# Reshaping a minibinder for an SMI1/KNR4 family protein

The starting design is a 64-residue minibinder that lays two helices across a loop-rich face of its target, a bacterial SMI1/KNR4 family protein.

Starting design: MKEEIREMMEIVDRASKGILDGTKEIWDKLSREEREELFEAAVEALKSLQRLVRELRFMLRELE

Target: MVNILHTFWEDSDEFVNPNPVTDEMIQIAEEKLGYKLPDSYIRLIKSQNGGTPVQNCFPTTVPTSWAEDHIYVAGFYGIGGEHGIDTEGIYMIEEFEYPSSCIYVGESPTAGHDAVLLDYSECGKQGEPRVIHVNVENYQDPIITFLADDFQTFLQGLLPYFHFDKN

In silico complex, binder last:
Amino acid sequence: MVNILHTFWEDSDEFVNPNPVTDEMIQIAEEKLGYKLPDSYIRLIKSQNGGTPVQNCFPTTVPTSWAEDHIYVAGFYGIGGEHGIDTEGIYMIEEFEYPSSCIYVGESPTAGHDAVLLDYSECGKQGEPRVIHVNVENYQDPIITFLADDFQTFLQGLLPYFHFDKN
Amino acid sequence: MKEEIREMMEIVDRASKGILDGTKEIWDKLSREEREELFEAAVEALKSLQRLVRELRFMLRELE
């Protein structure tokens, strides 16, 4: 469904791992991460292994580090390569002290201070994670903003930048 | 050399924060056309700084 809505992905090689996603790659990544990946995420990265979404903003009801009423996603991480949830994503969680029961799935260009995470803290390792935005600029006091109950809902709620620039 | 690399990463971090914070401070005062132009330029600059930080992190990891 997501990959049928015209072009989900920008015509760009940013965040793209040219190696197509296989079921074996998914199984290895799940074992390494310790979490079952959402079916909606798997379908997305099977359409293209990471990249930049055309609709790159998501509304929030509270201010974020990016904006008063939204966040910005510069790219989604796929599996493996330079921007994999199981490669750079693990490093980002550890190095920038993002919440440990999460997967680093979306990136804002803030030098590692903001990210979109899949949050397994309340659903368990085999459950359906909620989607959150986390600002770790002050890592002693991270700011967590709820985005969606699941990844499919998050993807369906993505909007173009001009939606938020109305006056 | 590790210390110098870390100092560069801190400079890039401050620059990234400055661009984001500065953009937010003036955003409401800009016309729609000015916002579009600033958004495109600021995001491009932030992405370039992100690439630099990634290279610096790689260099630092190679020295461990």

The binder's L20, F39, V43 and L46 cover a hydrophobic patch formed by target W66, Y72, P109 and Y161. Around them, binder K17, R35 and K47 pair with acidic side chains. All structures and outcomes here come from computational predictions of the interface, not from measurements.

Each candidate makes one or more swaps in the parent sequence, the best design so far. Residues belong to the binder unless marked as the target's.

## 1. L20I

L20, in the first helix, rests against target W66. What does L20I do?

Predicted affinity holds about steady, and the parent sequence stays. Isoleucine still meets target W66, suggesting that either hydrophobic shape serves here.

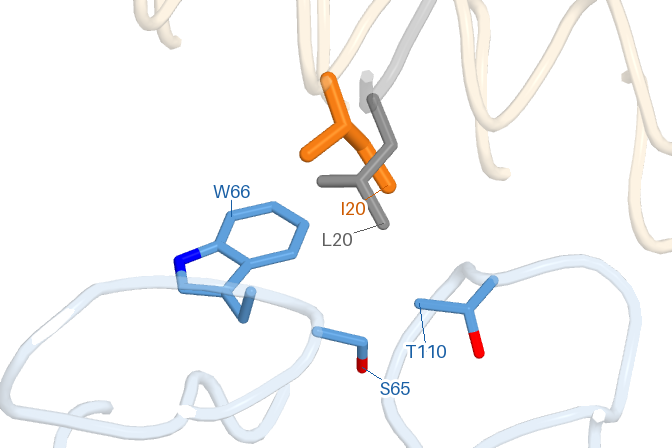
L20I beside target S65, W66 and T110, with the old side chain gray, the new one orange and target residues blue. These views use one predicted model apiece and draw its polar contacts as dashes; the text follows the consensus of the predictions, so the two can differ.

## 2. R35L and K47H

In the second helix, R35 and K47 form salt bridges with target D165 and E14, respectively. How does a candidate with R35L and K47H fare?

The modelled interface deteriorates, and both swaps are dropped. The binder cannot be placed reliably, so lost charge pairing is only a possible cause.

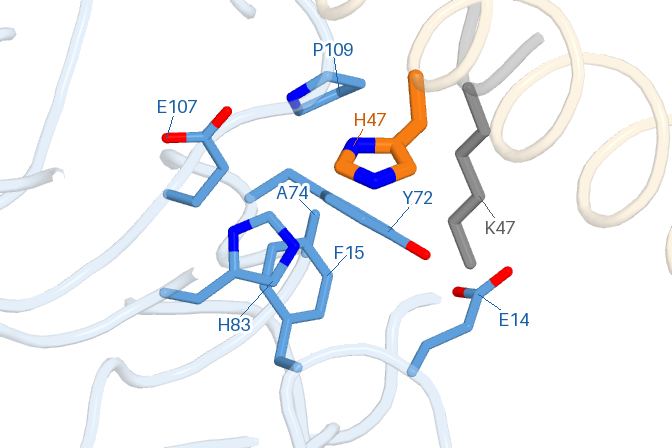
K47H near target E14, Y72 and P109.

## 3. S16I

S16, in the first helix, grazes target A111. What follows from S16I?

Predicted affinity falls, so serine stays. No dependable pose emerges to explain why, though isoleucine may be too large for this spot.

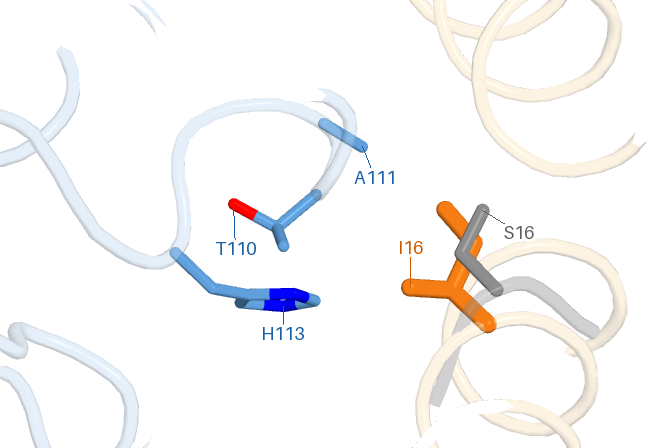
S16I beside target T110, A111 and H113.

## 4. K17Q and Q50S

K17 pairs with target E137. Q50, in the second helix, hydrogen-bonds to target E107 and the backbone of target T110 and A111. What happens with K17Q and Q50S?

The modelled interface is about as good as before, and neither swap is kept. Both new residues only brush the old partners, so those polar contacts may bring little net gain over contact with water.

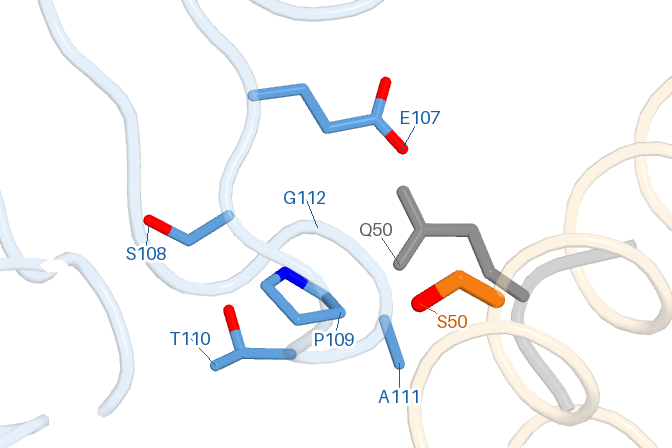
Q50S along the target stretch from E107 to G112.

## 5. K47R

Does K47R, which keeps the positive charge that pairs with target E14, make a difference?

Predicted affinity hardly moves, and lysine remains. Arginine trades the salt bridge for a hydrogen bond to the backbone of target A74, perhaps an even exchange.

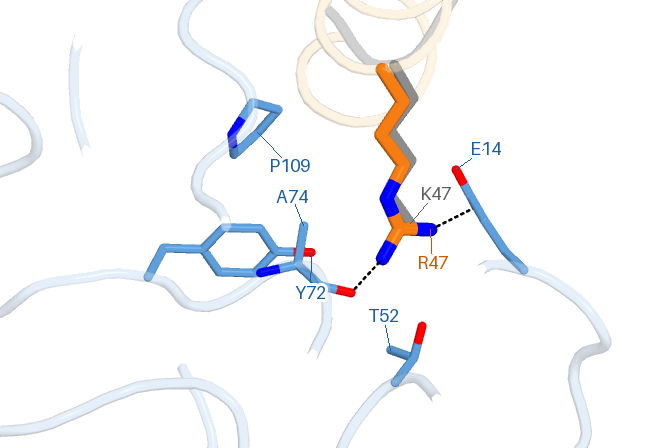
K47R among target E14, Y72 and A74.

## 6. K17A

K17 lies against target E137 and complements its charge. What is the effect of K17A?

The candidate comes out level in predicted affinity and is set aside. Alanine makes no lasting target contact, which again suggests that this salt bridge is dispensable.

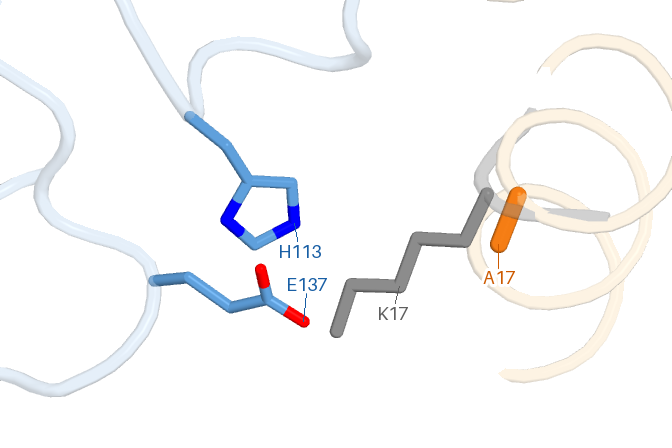
K17A near target H113 and E137.

## 7. R32E and K47Y

R32, in the second helix, skims target D165 and K166, while K47 pairs with target E14. What comes of R32E with K47Y?

Predicted affinity falls, and the parent sequence stands. The pose is too uncertain to read, but removing positive charge near acidic target residues is a plausible cost.

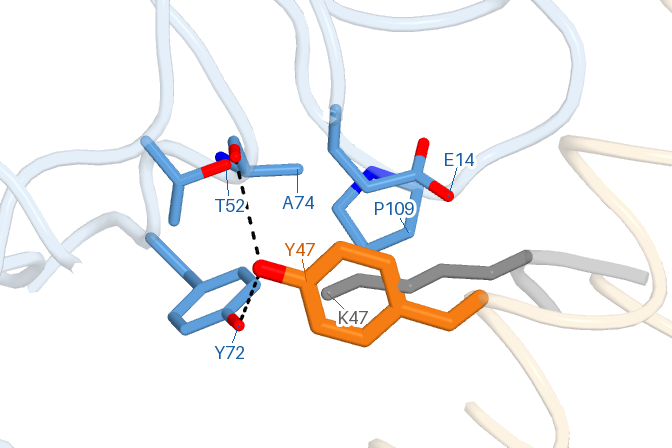
K47Y near target E14, Y72 and P109.

## 8. K24Y, R35E and K47H

K24, in the first helix, leans on target W66 and hydrogen-bonds to the backbone of target S65. R35 and K47 pair with target D165 and E14. How do K24Y, R35E and K47H perform together?

The modelled interface deteriorates, leaving no trustworthy pose, and the swaps are discarded. E35 might repel target D165, but its effect cannot be separated from the others.

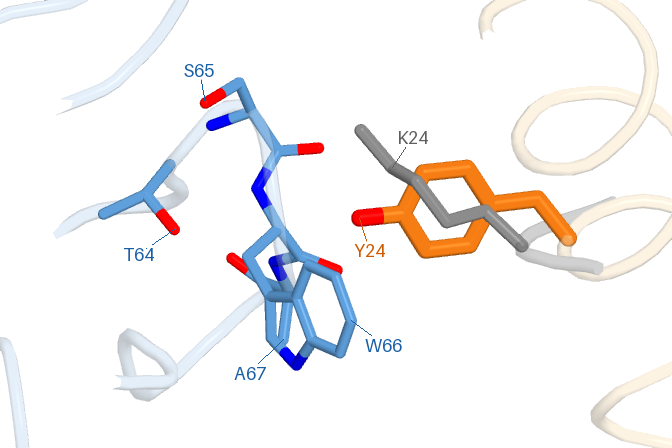
K24Y near target S65 and W66, with the variant laid onto the earlier design's pose.

## 9. F39Y

F39, in the second helix, sits against target Y72 and Y161. What does adding a hydroxyl through F39Y do?

The modelled interface improves, and this candidate becomes the parent sequence. Y39 stays against target Y161, while K47 leaves target E14 to lie along target Y72 and hydrogen-bond to it. K24 also gains a bond to the backbone of target T64. The benefit may lie in this rearrangement around a retained aromatic ring.

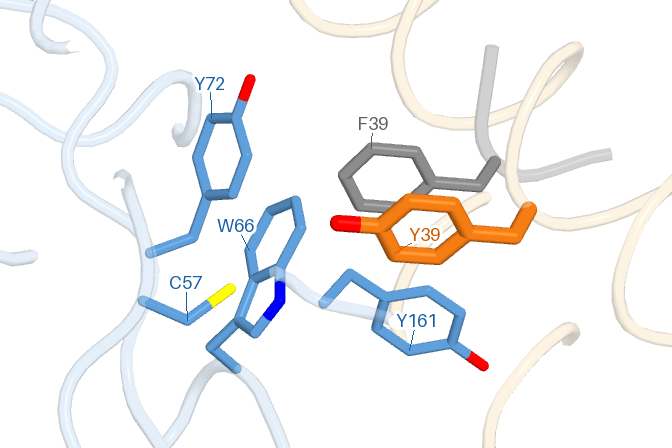
F39Y among target W66, Y72 and Y161.

## 10. S16A and L46I

S16 lightly touches target A111, and L46, in the second helix, nestles against target W66 and P109. What do S16A and L46I bring?

Predicted affinity falls, so neither is carried forward. Neither new side chain holds a target contact, and K24 slips off target W66. Isoleucine branches closer to the backbone than leucine and may fit the patch poorly, though S16A could also contribute.

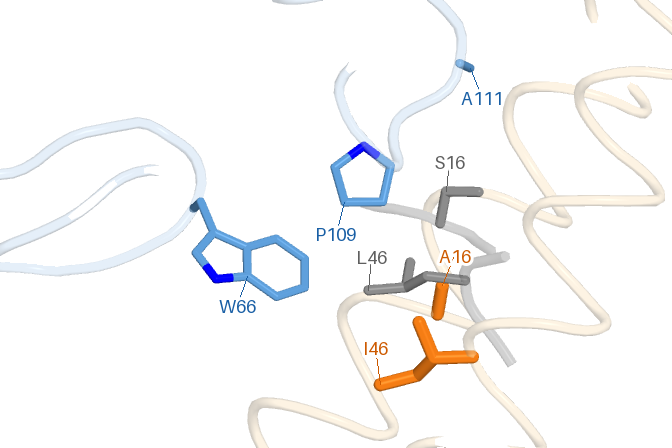
L46I and S16A beside target W66, P109 and A111.

## 11. Y39R and L46F

Y39 contacts target Y161, and L46 contacts target W66 and P109. How does the binder respond to Y39R and L46F?

Its modelled interface deteriorates, and the parent sequence is retained. The pose shifts: R39 has no steady partner, F46 keeps only target P109, and K24 and V43 both leave target W66. Together the swaps seem to unseat the binder from the aromatic patch.

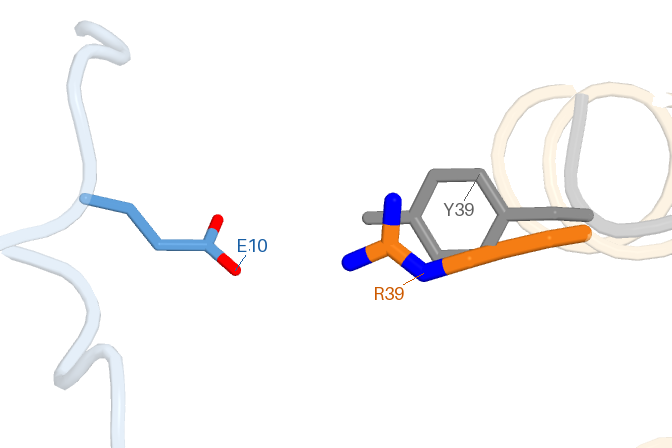
Y39R and target E10, with the old binder laid onto the new pose.

## 12. Q50N and V53L

Q50 hydrogen-bonds to target E107 and the adjoining loop, and V53, a helical turn along, touches target A111. Where do Q50N and V53L lead?

Predicted affinity rises, and both join the parent sequence. N50 still bonds to target E107 and the backbone of target A111, L53 rests on that same alanine, and Y39 gains contact with target H70. A shorter amide beside a larger hydrophobic residue may suit the loop better, but neither swap is tested alone.

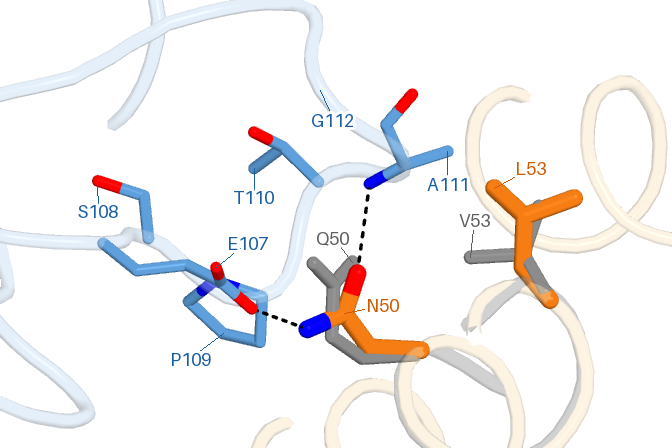
Q50N and V53L beside target E107, P109 and A111.

## 13. V43L, K47R and F58R

Along the second helix, V43 meets target W66 and Y72, K47 bonds to target Y72, and F58 has no steady partner. What results from V43L, K47R and F58R?

Predicted affinity falls sharply, and all are dropped. L43 keeps valine's partners, R47 moves to target P109, and R58 just reaches target E82. Meanwhile, Y39 loses the hydrogen bonds it makes to target W66 and H70 in the parent sequence. Since K47R alone is tolerated in the starting design, crowding by L43 is a reasonable but unproven suspect.

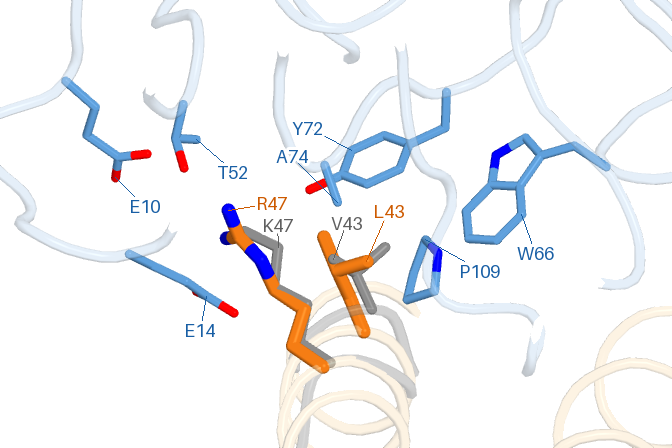
K47R and V43L near target W66, Y72 and P109.

## 14. Y39H

Y39 hydrogen-bonds to target W66 and H70 and lies against target Y161. What changes with Y39H?

The modelled interface deteriorates, so tyrosine stays. Histidine keeps only the contact with target Y161, probably because it is too short to reach the partners of tyrosine's hydroxyl.

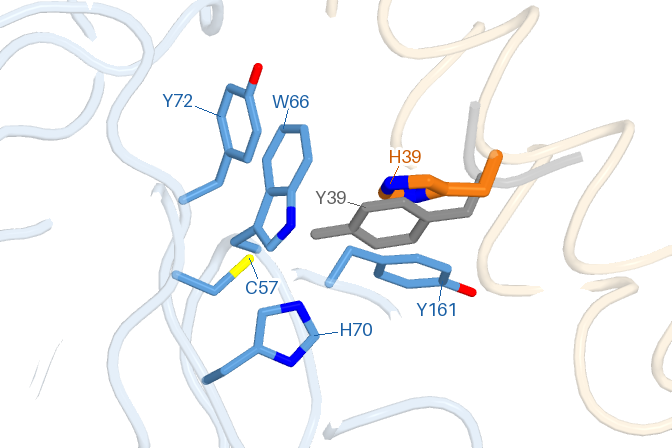
Y39H among target W66, H70 and Y161.

## 15. R51K

R51, in the second helix, forms a salt bridge with target E14. Does R51K matter?

Predicted affinity is essentially unchanged, and arginine is retained. Lysine makes no persistent target contact, so this bridge appears to contribute little.

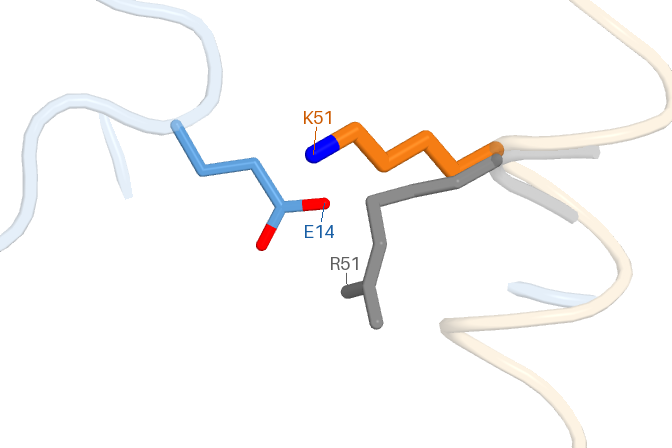
R51K near target E14.

## 16. L20I, E36R and E55K

L20 touches target W66 and T110. In the second helix, E36 lies near the likewise negative target D165, and E55 has no regular partner. How do L20I, E36R and E55K turn out?

The modelled interface improves, and all are carried forward. I20 keeps target T110, R36 settles against target Y161, and K55 stays free. Relief of repulsion at position 36 is a likely explanation, especially as L20I alone is neutral in the starting design. Both charge reversals could also help near this acidic surface.

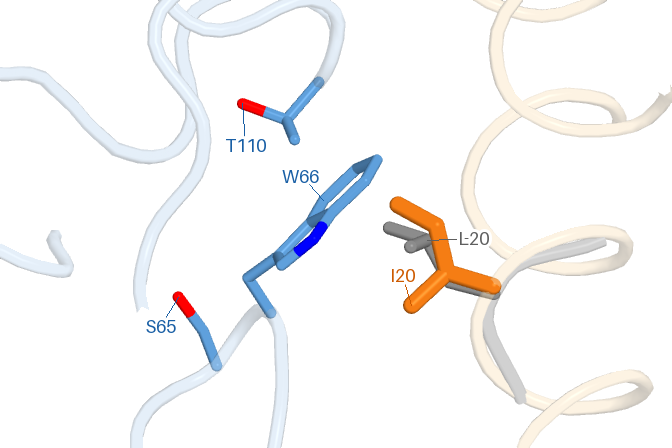
L20I next to target S65, W66 and T110.

## 17. K47R and N50D

K47 hydrogen-bonds to target Y72, and N50 to target E107 and the backbone of target A111. What about K47R with N50D?

There is little change in predicted affinity, and the parent sequence stays. R47 adds salt bridges to target E10 and E14, while D50 keeps the backbone bond but puts negative charge beside target E107. Attraction and repulsion may cancel.

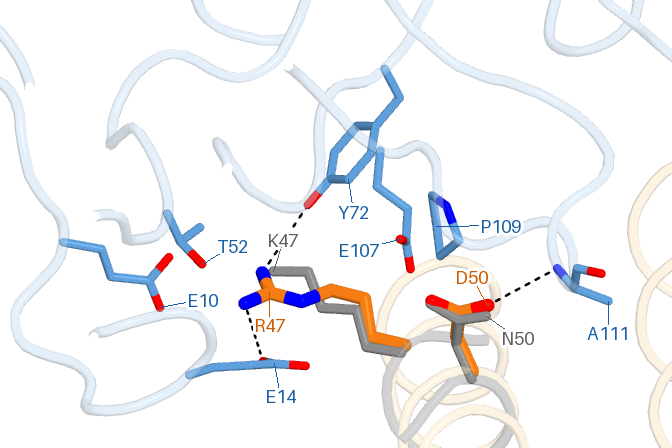
N50D and K47R among target E10, E14, Y72 and E107.

## 18. S16V and R54M

S16 grazes target A111. R54, in the second helix, pairs with target E14 and E107 and lies against target F15 and H83. What do S16V and R54M do?

Predicted affinity rises, and both are kept. V16 fits against target T110 and A111, while M54 contacts target E88. Valine may fill a space too tight for isoleucine, and methionine may avoid the cost of partly burying a charge. Their separate contributions are unknown.

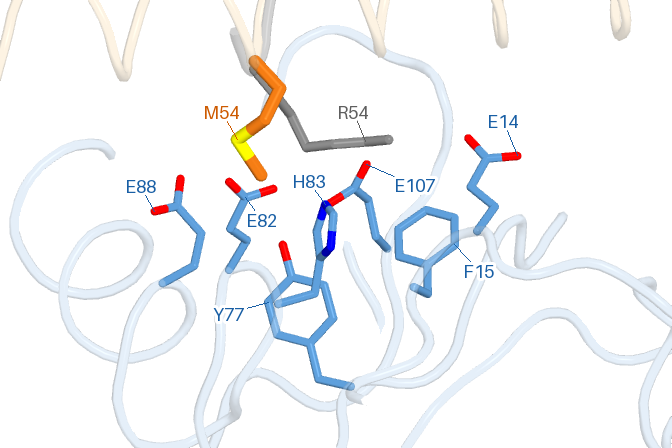
R54M among target E14, H83, E88 and E107.

## What the target wants from a binder

The best design carries S16V, L20I, E36R, F39Y, Q50N, V53L, R54M and E55K. Its interface is confidently modelled, and its predicted affinity is far above that of the starting design.

Final design: MKEEIREMMEIVDRAVKGIIDGTKEIWDKLSREERRELYEAAVEALKSLNRLLMKLRFMLRELE

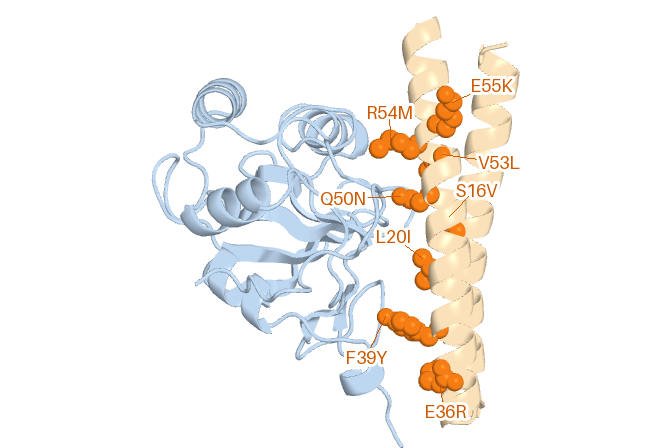
The final complex, with the target pale blue, the binder pale orange and side chains that differ from the start as orange spheres.

The predictions favor a close fit on the target's aromatic patch. The clearest preference is tyrosine at binder position 39, which lies against target Y161 and hydrogen-bonds to target W66 and H70. Phenylalanine and histidine both do less well. V43 and L46 cover target W66, Y72 and P109, with K24 alongside. Every candidate that reshapes position 43 or 46 loses predicted affinity, although each also carries other swaps.

Against the target loop from P109 to A111, the favored combination is hydrophobic V16, I20 and L53, with N50 bonding to the backbone. Position 47 accepts lysine or arginine, and position 54 accommodates methionine. The salt bridges from K17 and R51 appear optional.

With less certainty, the predictions favor positive side chains at positions 32, 35 and 36, near target D165. They argue against acidic residues there, aromatic rings at 47, isoleucine at 16, and swaps that pull Y39 or L46 away from target W66.